Student: The target is a bacterial tRNA-specific adenosine deaminase: MSFAIPEPPGLSHEYWMSQAMTLAAAAGEFGEVPVGAVIVDSQGQVVSTGANRRQRDNDPTAHAEIIALRQAGQILGTWYLTECTLYVTLEPCPMCTGAILQARIKTLIYGTTDPKAGAMGTVINIPTSPAAFHRLEVIGGVLGEDCRAQLQGWFREHRQRAKEKFPQE

The starting minibinder is: QTLAEKLPGPFPEEFYIGLLINIMKSMGYSKEQRRRILDTLEERGISAKKLFANMTEEQLRAFIREVKENQ

A model of the two together, with the target as the first chain:
Amino acid sequence: MSFAIPEPPGLSHEYWMSQAMTLAAAAGEFGEVPVGAVIVDSQGQVVSTGANRRQRDNDPTAHAEIIALRQAGQILGTWYLTECTLYVTLEPCPMCTGAILQARIKTLIYGTTDPKAGAMGTVINIPTSPAAFHRLEVIGGVLGEDCRAQLQGWFREHRQRAKEKFPQE
Amino acid sequence: QTLAEKLPGPFPEEFYIGLLINIMKSMGYSKEQRRRILDTLEERGISAKKLFANMTEEQLRAFIREVKENQ
């Protein structure tokens, strides 16, 4: 598919997930697992963005969600993000789910499931557990196949380069 | 009409890098070619955000080709 400038109404979940995927693409080009995030307020305005930076920052906590949450707090002048929606291309892990709950995010929307660490229902379900001190709305599968393909394509290319550089017997 | 006038804002530089990557993929450039182009833009202090603010898609594609050809 050729590049296209998005002209959506700016309120659909698919529109915002496509913006998160654009951030993920940038992360992937720089050697990060391609995960992107966008935080949007109740007025439909972008508050902050994030993309995976674990490798580049040597920071095991530098997931897209964490970066976006920290920036939102700084931009809004509050840790209390009760009217915000967080879009992320990959189902949050336990660390990020905890951060999302601490931030009092109203709605978490994710693209594809994470079979290794997904904490919104795939491996465990933190939002419905007794540990969830905040009611979080969770919607998965928004552009799910596109988000999955983006990740799989990146891992496929990464695995091929590893084989070419370090051939196995 | 510039490419940025078609987008809601504000978005950070990283988002525009992502858009640029998608354009370069549509132009058939390999990952190595895209990386060299991005490195060249960084070395020259050229912001992706400013490219989108000042160019049509046709102008941007032409600019990308010039950057690649002058490597």

The structures, and every call on whether binding rises, falls or holds, are computed rather than measured.

Do R34Y and E57Q hurt predicted binding? Binder R34, in helix 2, forms a salt bridge with target E29, and E57, in helix 4, rests against target F3.

Tutor: Yes, they are predicted to hurt it, and the mutant has no reliable placement on the target. Tyrosine lacks the charge to pair with E29, a plausible cause, though E57Q may contribute.

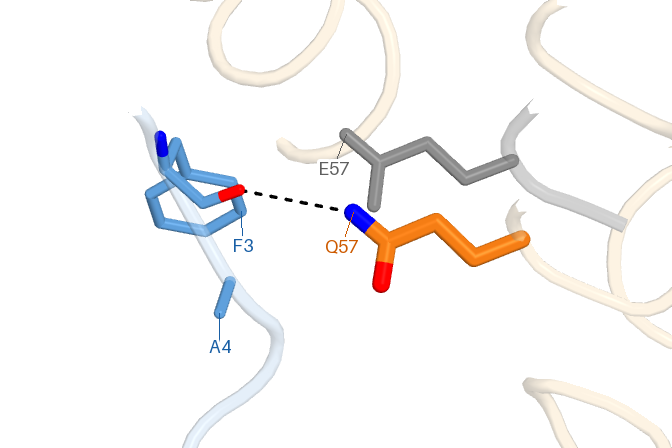
E57Q near target F3 and A4, with the old side chain gray, the new one orange and target residues blue. Here and below, any dashes link polar atoms that lie close in one sampled model; a bond that most other predictions lack is treated as absent in the text.

Student: Is I21R with N22M an improvement over the template, our best design so far? In helix 1, I21 lies against target A26 and E29, while N22 grazes target T22 and A25.

Tutor: No, it's a large predicted step backward, with no trustworthy pose. Arginine might seem suited to E29, but the patch around A26 may need a compact, nonpolar partner.

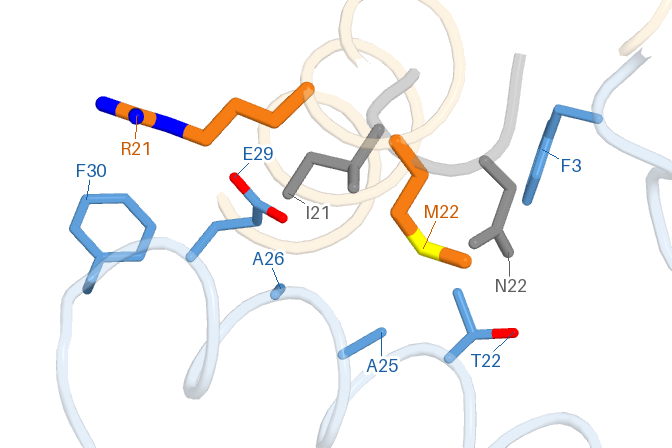
I21R and N22M beside target T22, A25, A26 and E29.

Student: Is L7I with F52Y expected to bind less well than the template? Loop residue L7 touches target P6, and F52, in helix 3, brushes target F3.

Tutor: No, comparable binding is predicted. Neither new residue holds a steady contact, while binder F11 picks up target T49. The old contacts seem peripheral, and the template stays.

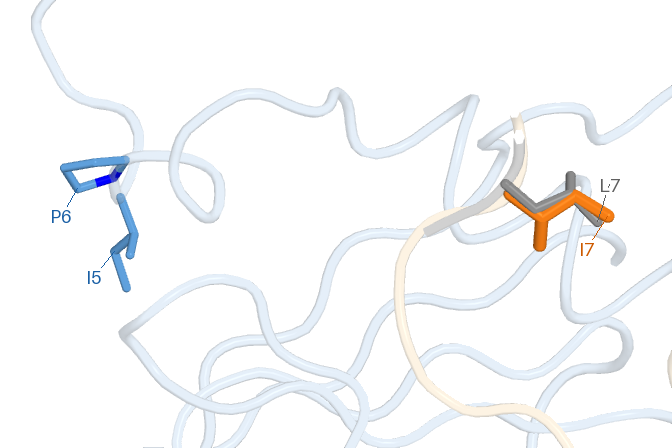
L7I near target I5 and P6.

Student: I only have budget for mutants that improve predicted binding. Does L19D with E57Q qualify? L19, in helix 1, sits against target F3 and T22, and E57 also meets that F3.

Tutor: It doesn't; predicted binding drops sharply, and the pose is uncertain. Pressing a carboxylate against an aromatic ring gives up nonpolar contact and strips water from a charge, which probably costs a lot.

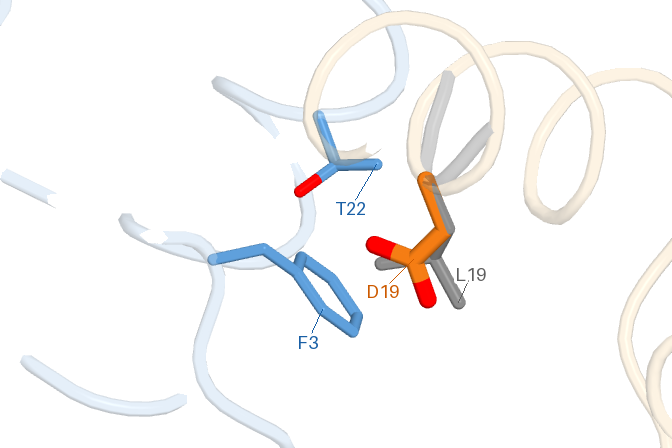
L19D overlaid on the template's pose, by target F3 and T22.

Student: Verdict on P12Q with E57W? Loop residue P12 leans on target T49, and E57 on target F3.

Tutor: Detrimental, by prediction. Q12 hydrogen-bonds to target T49 and Q71, but W57 finds no lasting partner. New hydrogen bonds need not pay off, since they replace bonds to water.

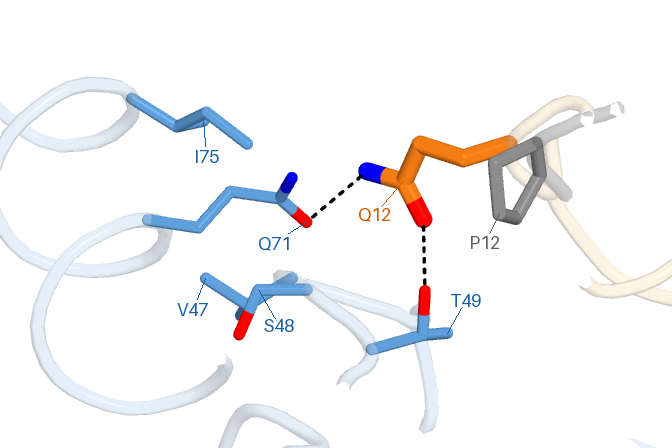
P12Q near target T49 and Q71.

Student: Do E14Q and E57Y hurt predicted binding? E14, in helix 1, touches target L23 and forms a salt bridge with target R56; E57 contacts target F3.

Tutor: Yes, predicted binding suffers badly, and no dependable pose emerges. Glutamine keeps glutamate's shape without its charge, pointing to the R56 bridge, though E57Y could share the blame.

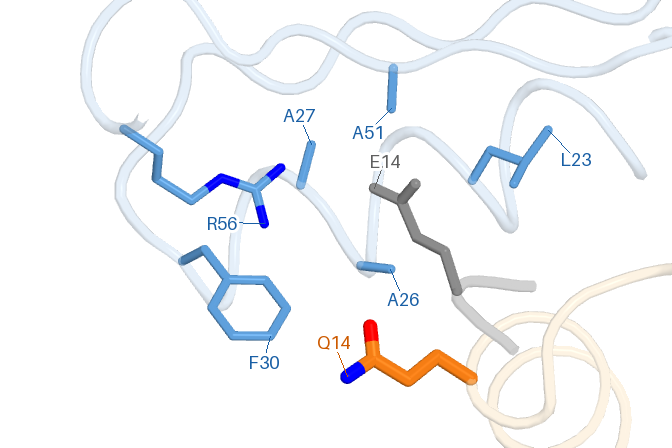
E14Q beside target L23 and R56.

Student: Is P12R with G18R an improvement? P12 rests on target T49, and G18, in helix 1, skims target T22 and A26.

Tutor: No, it's a big predicted setback, and the placement is unreliable. Glycine presumably lets the binder's helix lie close to the target's, leaving little room for arginine.

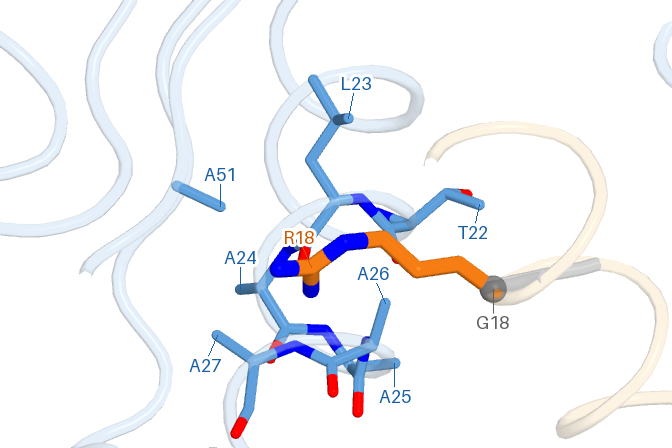
G18R overlaid on the template's pose, facing target T22 and A26.

Student: Is weaker binding predicted for F15G with S26R? Both are in helix 1, where F15 covers target Q19, T22 and L23, and S26 has no regular partner.

Tutor: Yes, much weaker binding is predicted, with no credible pose. Glycine removes a broad nonpolar surface and tends to loosen helices, and either could explain it.

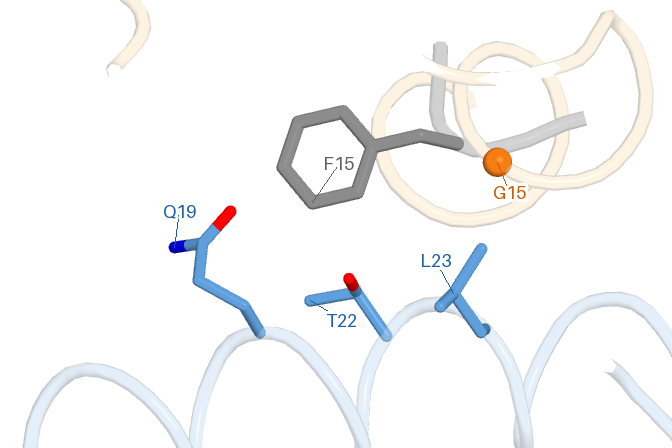
F15G opposite target Q19, T22 and L23.

Student: Does N22L with R35L earn a place in my budget? N22 only grazes target T22 and A25, and R35, in helix 2, makes no stable contact.

Tutor: It does; predicted binding goes up, and this becomes the template. L22 settles against target F3, T22 and A25, and L35 against target E29. Binder P8 also gains target W16, and binder K31 gains target E29. The leucines probably fill space that the polar residues used poorly, though their shares can't be separated.

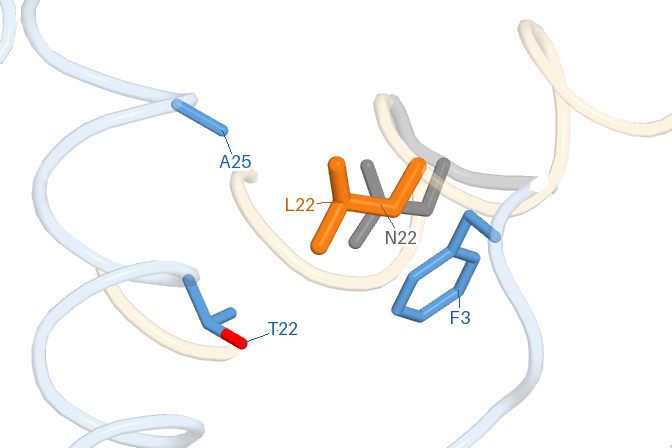
N22L beside target F3, T22 and A25.

Student: Verdict on K31V with R34K? Both sit in helix 2 against target E29, and R34 forms the salt bridge. K31 also hydrogen-bonds to the backbone of target G28, close to the like-charged target R161.

Tutor: Strongly detrimental in the prediction, with the pose left unresolved. Valine cannot make that side-chain hydrogen bond, and lysine may not reproduce arginine's reach and geometry at E29.

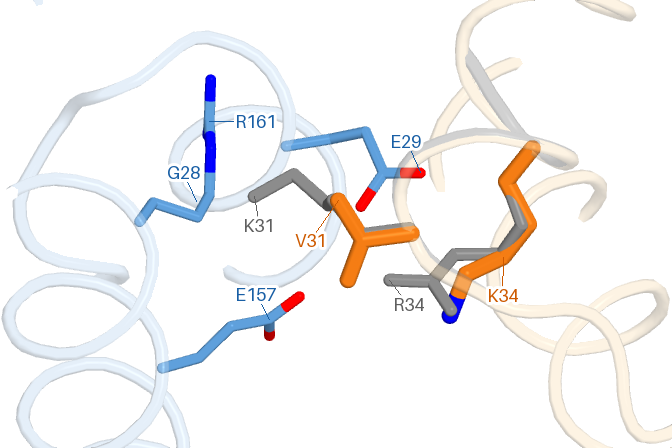
K31V and R34K overlaid on the template's pose, near target G28, E29 and R161.

Student: Do I23Q and R34Q hurt predicted binding? I23, in helix 1, nestles against target F3 and I5, while R34 pairs with target E29.

Tutor: Yes, the predicted harm is large, and no pose is convincing. One glutamine makes a greasy contact polar and the other removes a charge pair, so both are suspects.

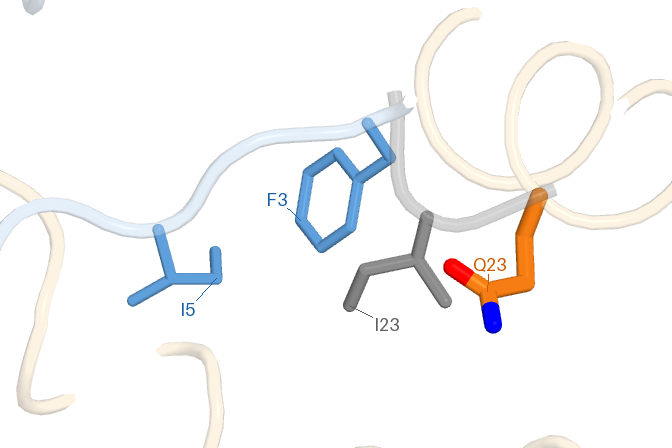
I23Q near target F3 and I5.

Student: Is the mutant with G9L, E14K, F15W and K31R an improvement? Loop residue G9 brushes target Q45 and V46. E14 bridges to target R56, F15 covers target Q19, T22 and L23, and K31 meets target G28 and E29.

Tutor: No, it's predicted to be far behind, without a reliable pose. Putting lysine opposite R56 turns attraction into repulsion, the most obvious suspect among these mutations.

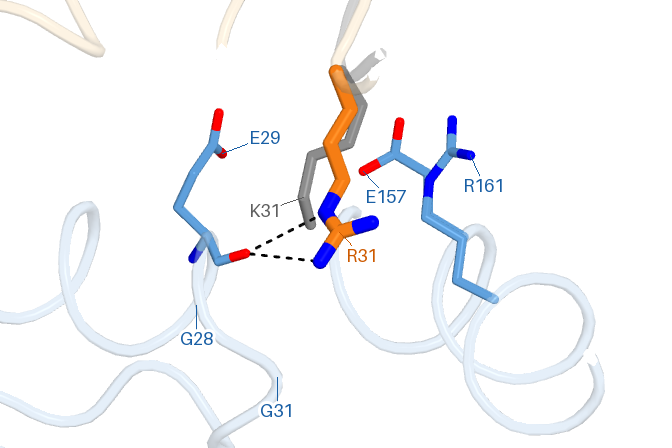
K31R near target G28, E29 and R161.

Student: Is the mutant with P12N, S26F, K31A and R34F expected to bind less well? P12 touches target T49, S26 grazes target F3, and K31 and R34 both engage target E29.

Tutor: Yes, far weaker binding is predicted, and the placement is doubtful. Both positive charges beside acidic E29 disappear, which may be enough to explain it.

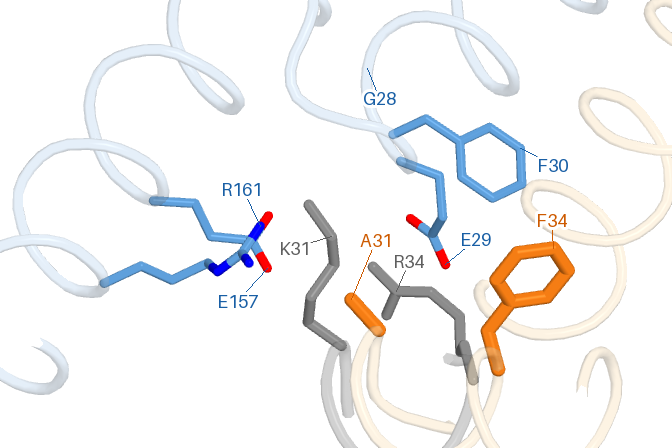
K31A and R34F overlaid on the template's pose, around target E29.

Student: Would L7Y, K25R, S30T and F52M together qualify for my budget? L7 now just brushes target Y15. K25 in helix 1, S30 in the following loop and F52 have no steady partners.

Tutor: They qualify; predicted binding rises substantially, giving a new template. Y7 lies against target Q19, and R25 forms a salt bridge with target E157, while T30 and M52 stay off the target. Binder E14 regains target L23, though P8 loses target W16 and L22 loses target F3. The tyrosine's broad face and the new charge pair are plausible contributors, but neither is tested alone.

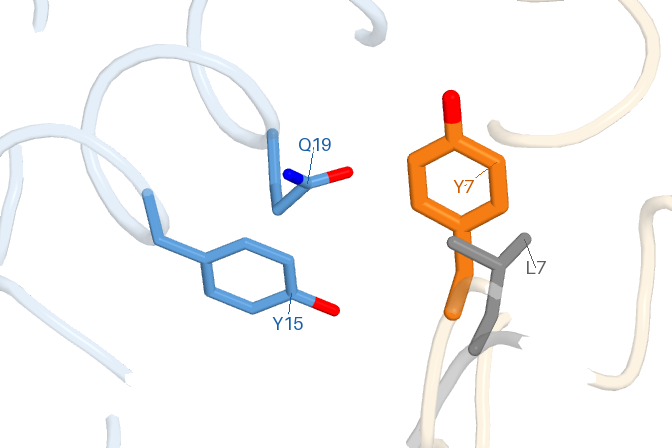
L7Y beside target Y15 and Q19.

Student: Verdict on I17E with K31D? I17, in helix 1, contacts target F30. K31 lies against target E29 and R161, despite sharing the latter's charge.

Tutor: Heavily detrimental, as modelled. E17 scarcely reaches F30. D31 gains a salt bridge with R161 but sits near target E29 and E157, both acidic. It probably trades one repulsion for more, while a nonpolar contact fades.

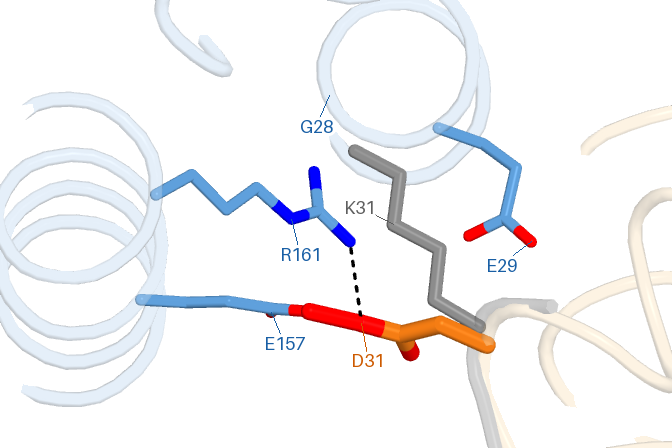
K31D among target E29, E157 and R161.

Student: Do K6V, P12R, E14D and F15M hurt predicted binding? Loop residue K6 skims target Y15, and P12 touches target T49. E14 holds target L23 and R56, and F15 covers target Q19, T22 and L23.

Tutor: Yes, severely in the prediction, and the binder shifts position. R12 bridges to target D57 but presses against positive target R53, and D14 bridges to target R53 and R56. V6 and M15 make only glancing contacts. Binder F11 loses target Q19 and V46, and I21 loses target A26. Even with R25 now pairing with target E29, the salt bridges apparently cannot replace the lost packing.

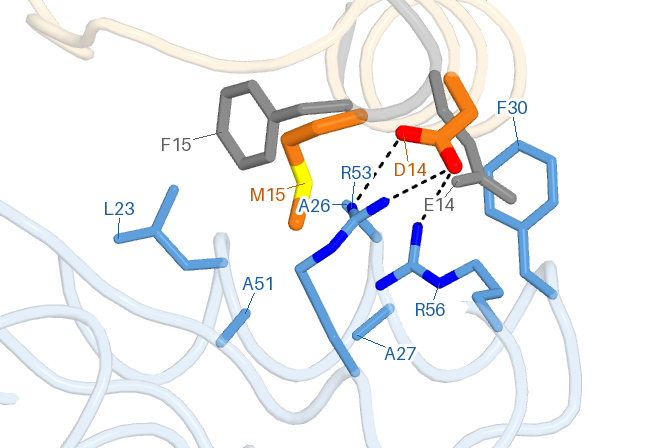
E14D and F15M near target L23, R53 and R56, with the template overlaid on the mutant's pose.

Student: Is F15W, L22P, E32Q and L38K an improvement? F15 covers target Q19, T22 and L23, and L22 meets target T22 and A25. In helix 2, E32 grazes target R161 and L38 touches target F30.

Tutor: No, it's a major predicted step backward. W15 keeps the old contacts and adds hydrogen bonding to Q19, and K38 still reaches F30, but P22 and Q32 are out of contact. Binder Y7, E14 and I17 lose target Q19, L23 and F30, respectively. Proline may distort helix 1, so tryptophan can't be judged separately.

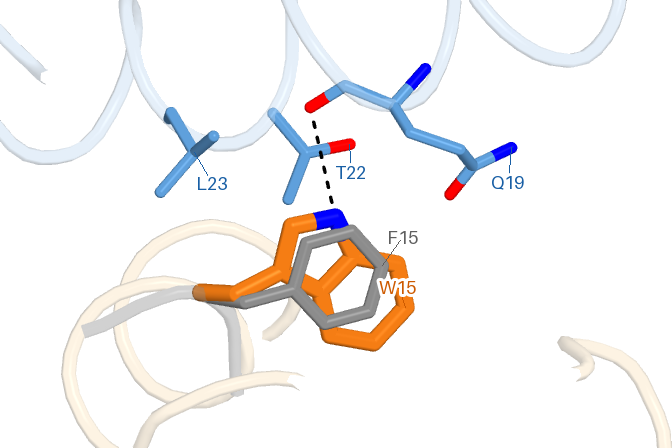
F15W against target Q19, T22 and L23.

Student: Is weaker binding predicted for K6Q with P12G? K6 makes slight contact with target Y15, and P12 rests on target T49.

Tutor: No; better binding is predicted, and this becomes the template. Neither new residue keeps a steady contact, but binder G9 gains a backbone-to-backbone hydrogen bond with target V46, and P10 settles against V46 too. Glycine may free the loop to fit more closely. The bridge from R25 to target E157 disappears, so it seems dispensable.

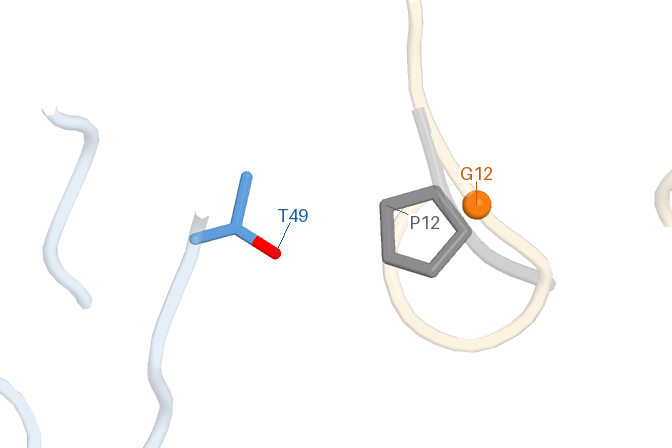
P12G near target T49.

Student: Does E14W with K31F qualify for my budget? E14 touches target L23 and bridges to target R56, while K31 lies against target E29, near R161.

Tutor: It doesn't; predicted binding falls steeply. W14 spreads over target A26, A27, F30 and R56, and F31 touches target E29 and R161. Yet the R56 bridge is gone, the backbone hydrogen bonds from P8 and G9 to the target vanish, and I17 loses target F30. The added bulk seems to disturb the fit elsewhere.

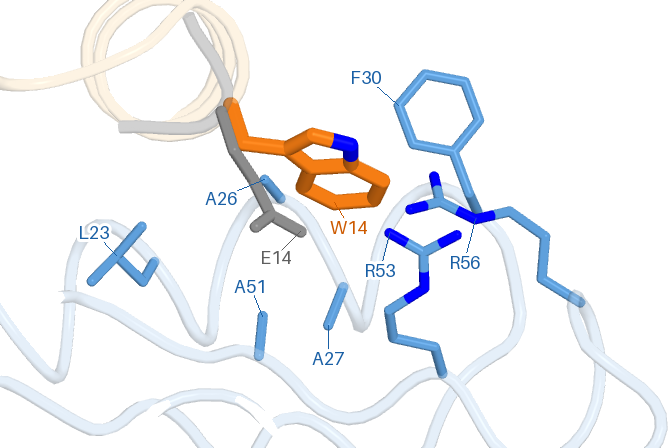
E14W among target A26, A27, F30 and R56.

Student: Which design comes out best overall?

Tutor: The template carrying K6Q, L7Y, P12G, N22L, K25R, S30T, R35L and F52M. It is predicted to bind far better than the start, with a confidently modelled interface: QTLAEQYPGPFGEEFYIGLLILIMRSMGYTKEQRLRILDTLEERGISAKKLMANMTEEQLRAFIREVKENQ

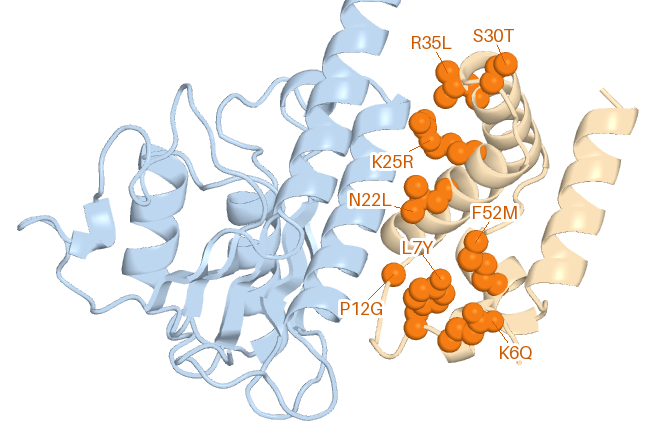
The final complex, with the target pale blue, the binder pale orange and side chains that differ from the start as orange spheres.

Student: What does this target want from a binder?

Tutor: The predictions favor a nonpolar face on helix 1: F15 over target Q19, T22 and L23, I17 on target F30, I21 on target A26 and E29, and L22 on target T22 and A25. From helix 2, L35 meets target E29 and L38 meets target F30. Charges flank this face, with acidic E14 opposite target R56, and basic K31 and R34 at target E29.

They also favor a close-fitting loop, with aromatic Y7 and F11 against target Q19, backbone hydrogen bonds from P8 to target Y15 and from G9 to target V46, and glycine at binder position 12.

They disfavor charged or polar replacements at binder positions 17, 19, 21 and 23, bulk at 18, proline in helix 1, and replacing E14, F15, K31 or R34, even conservatively. Every mutant combines mutations, so these preferences are inferences, firmest where different substitutions point the same way.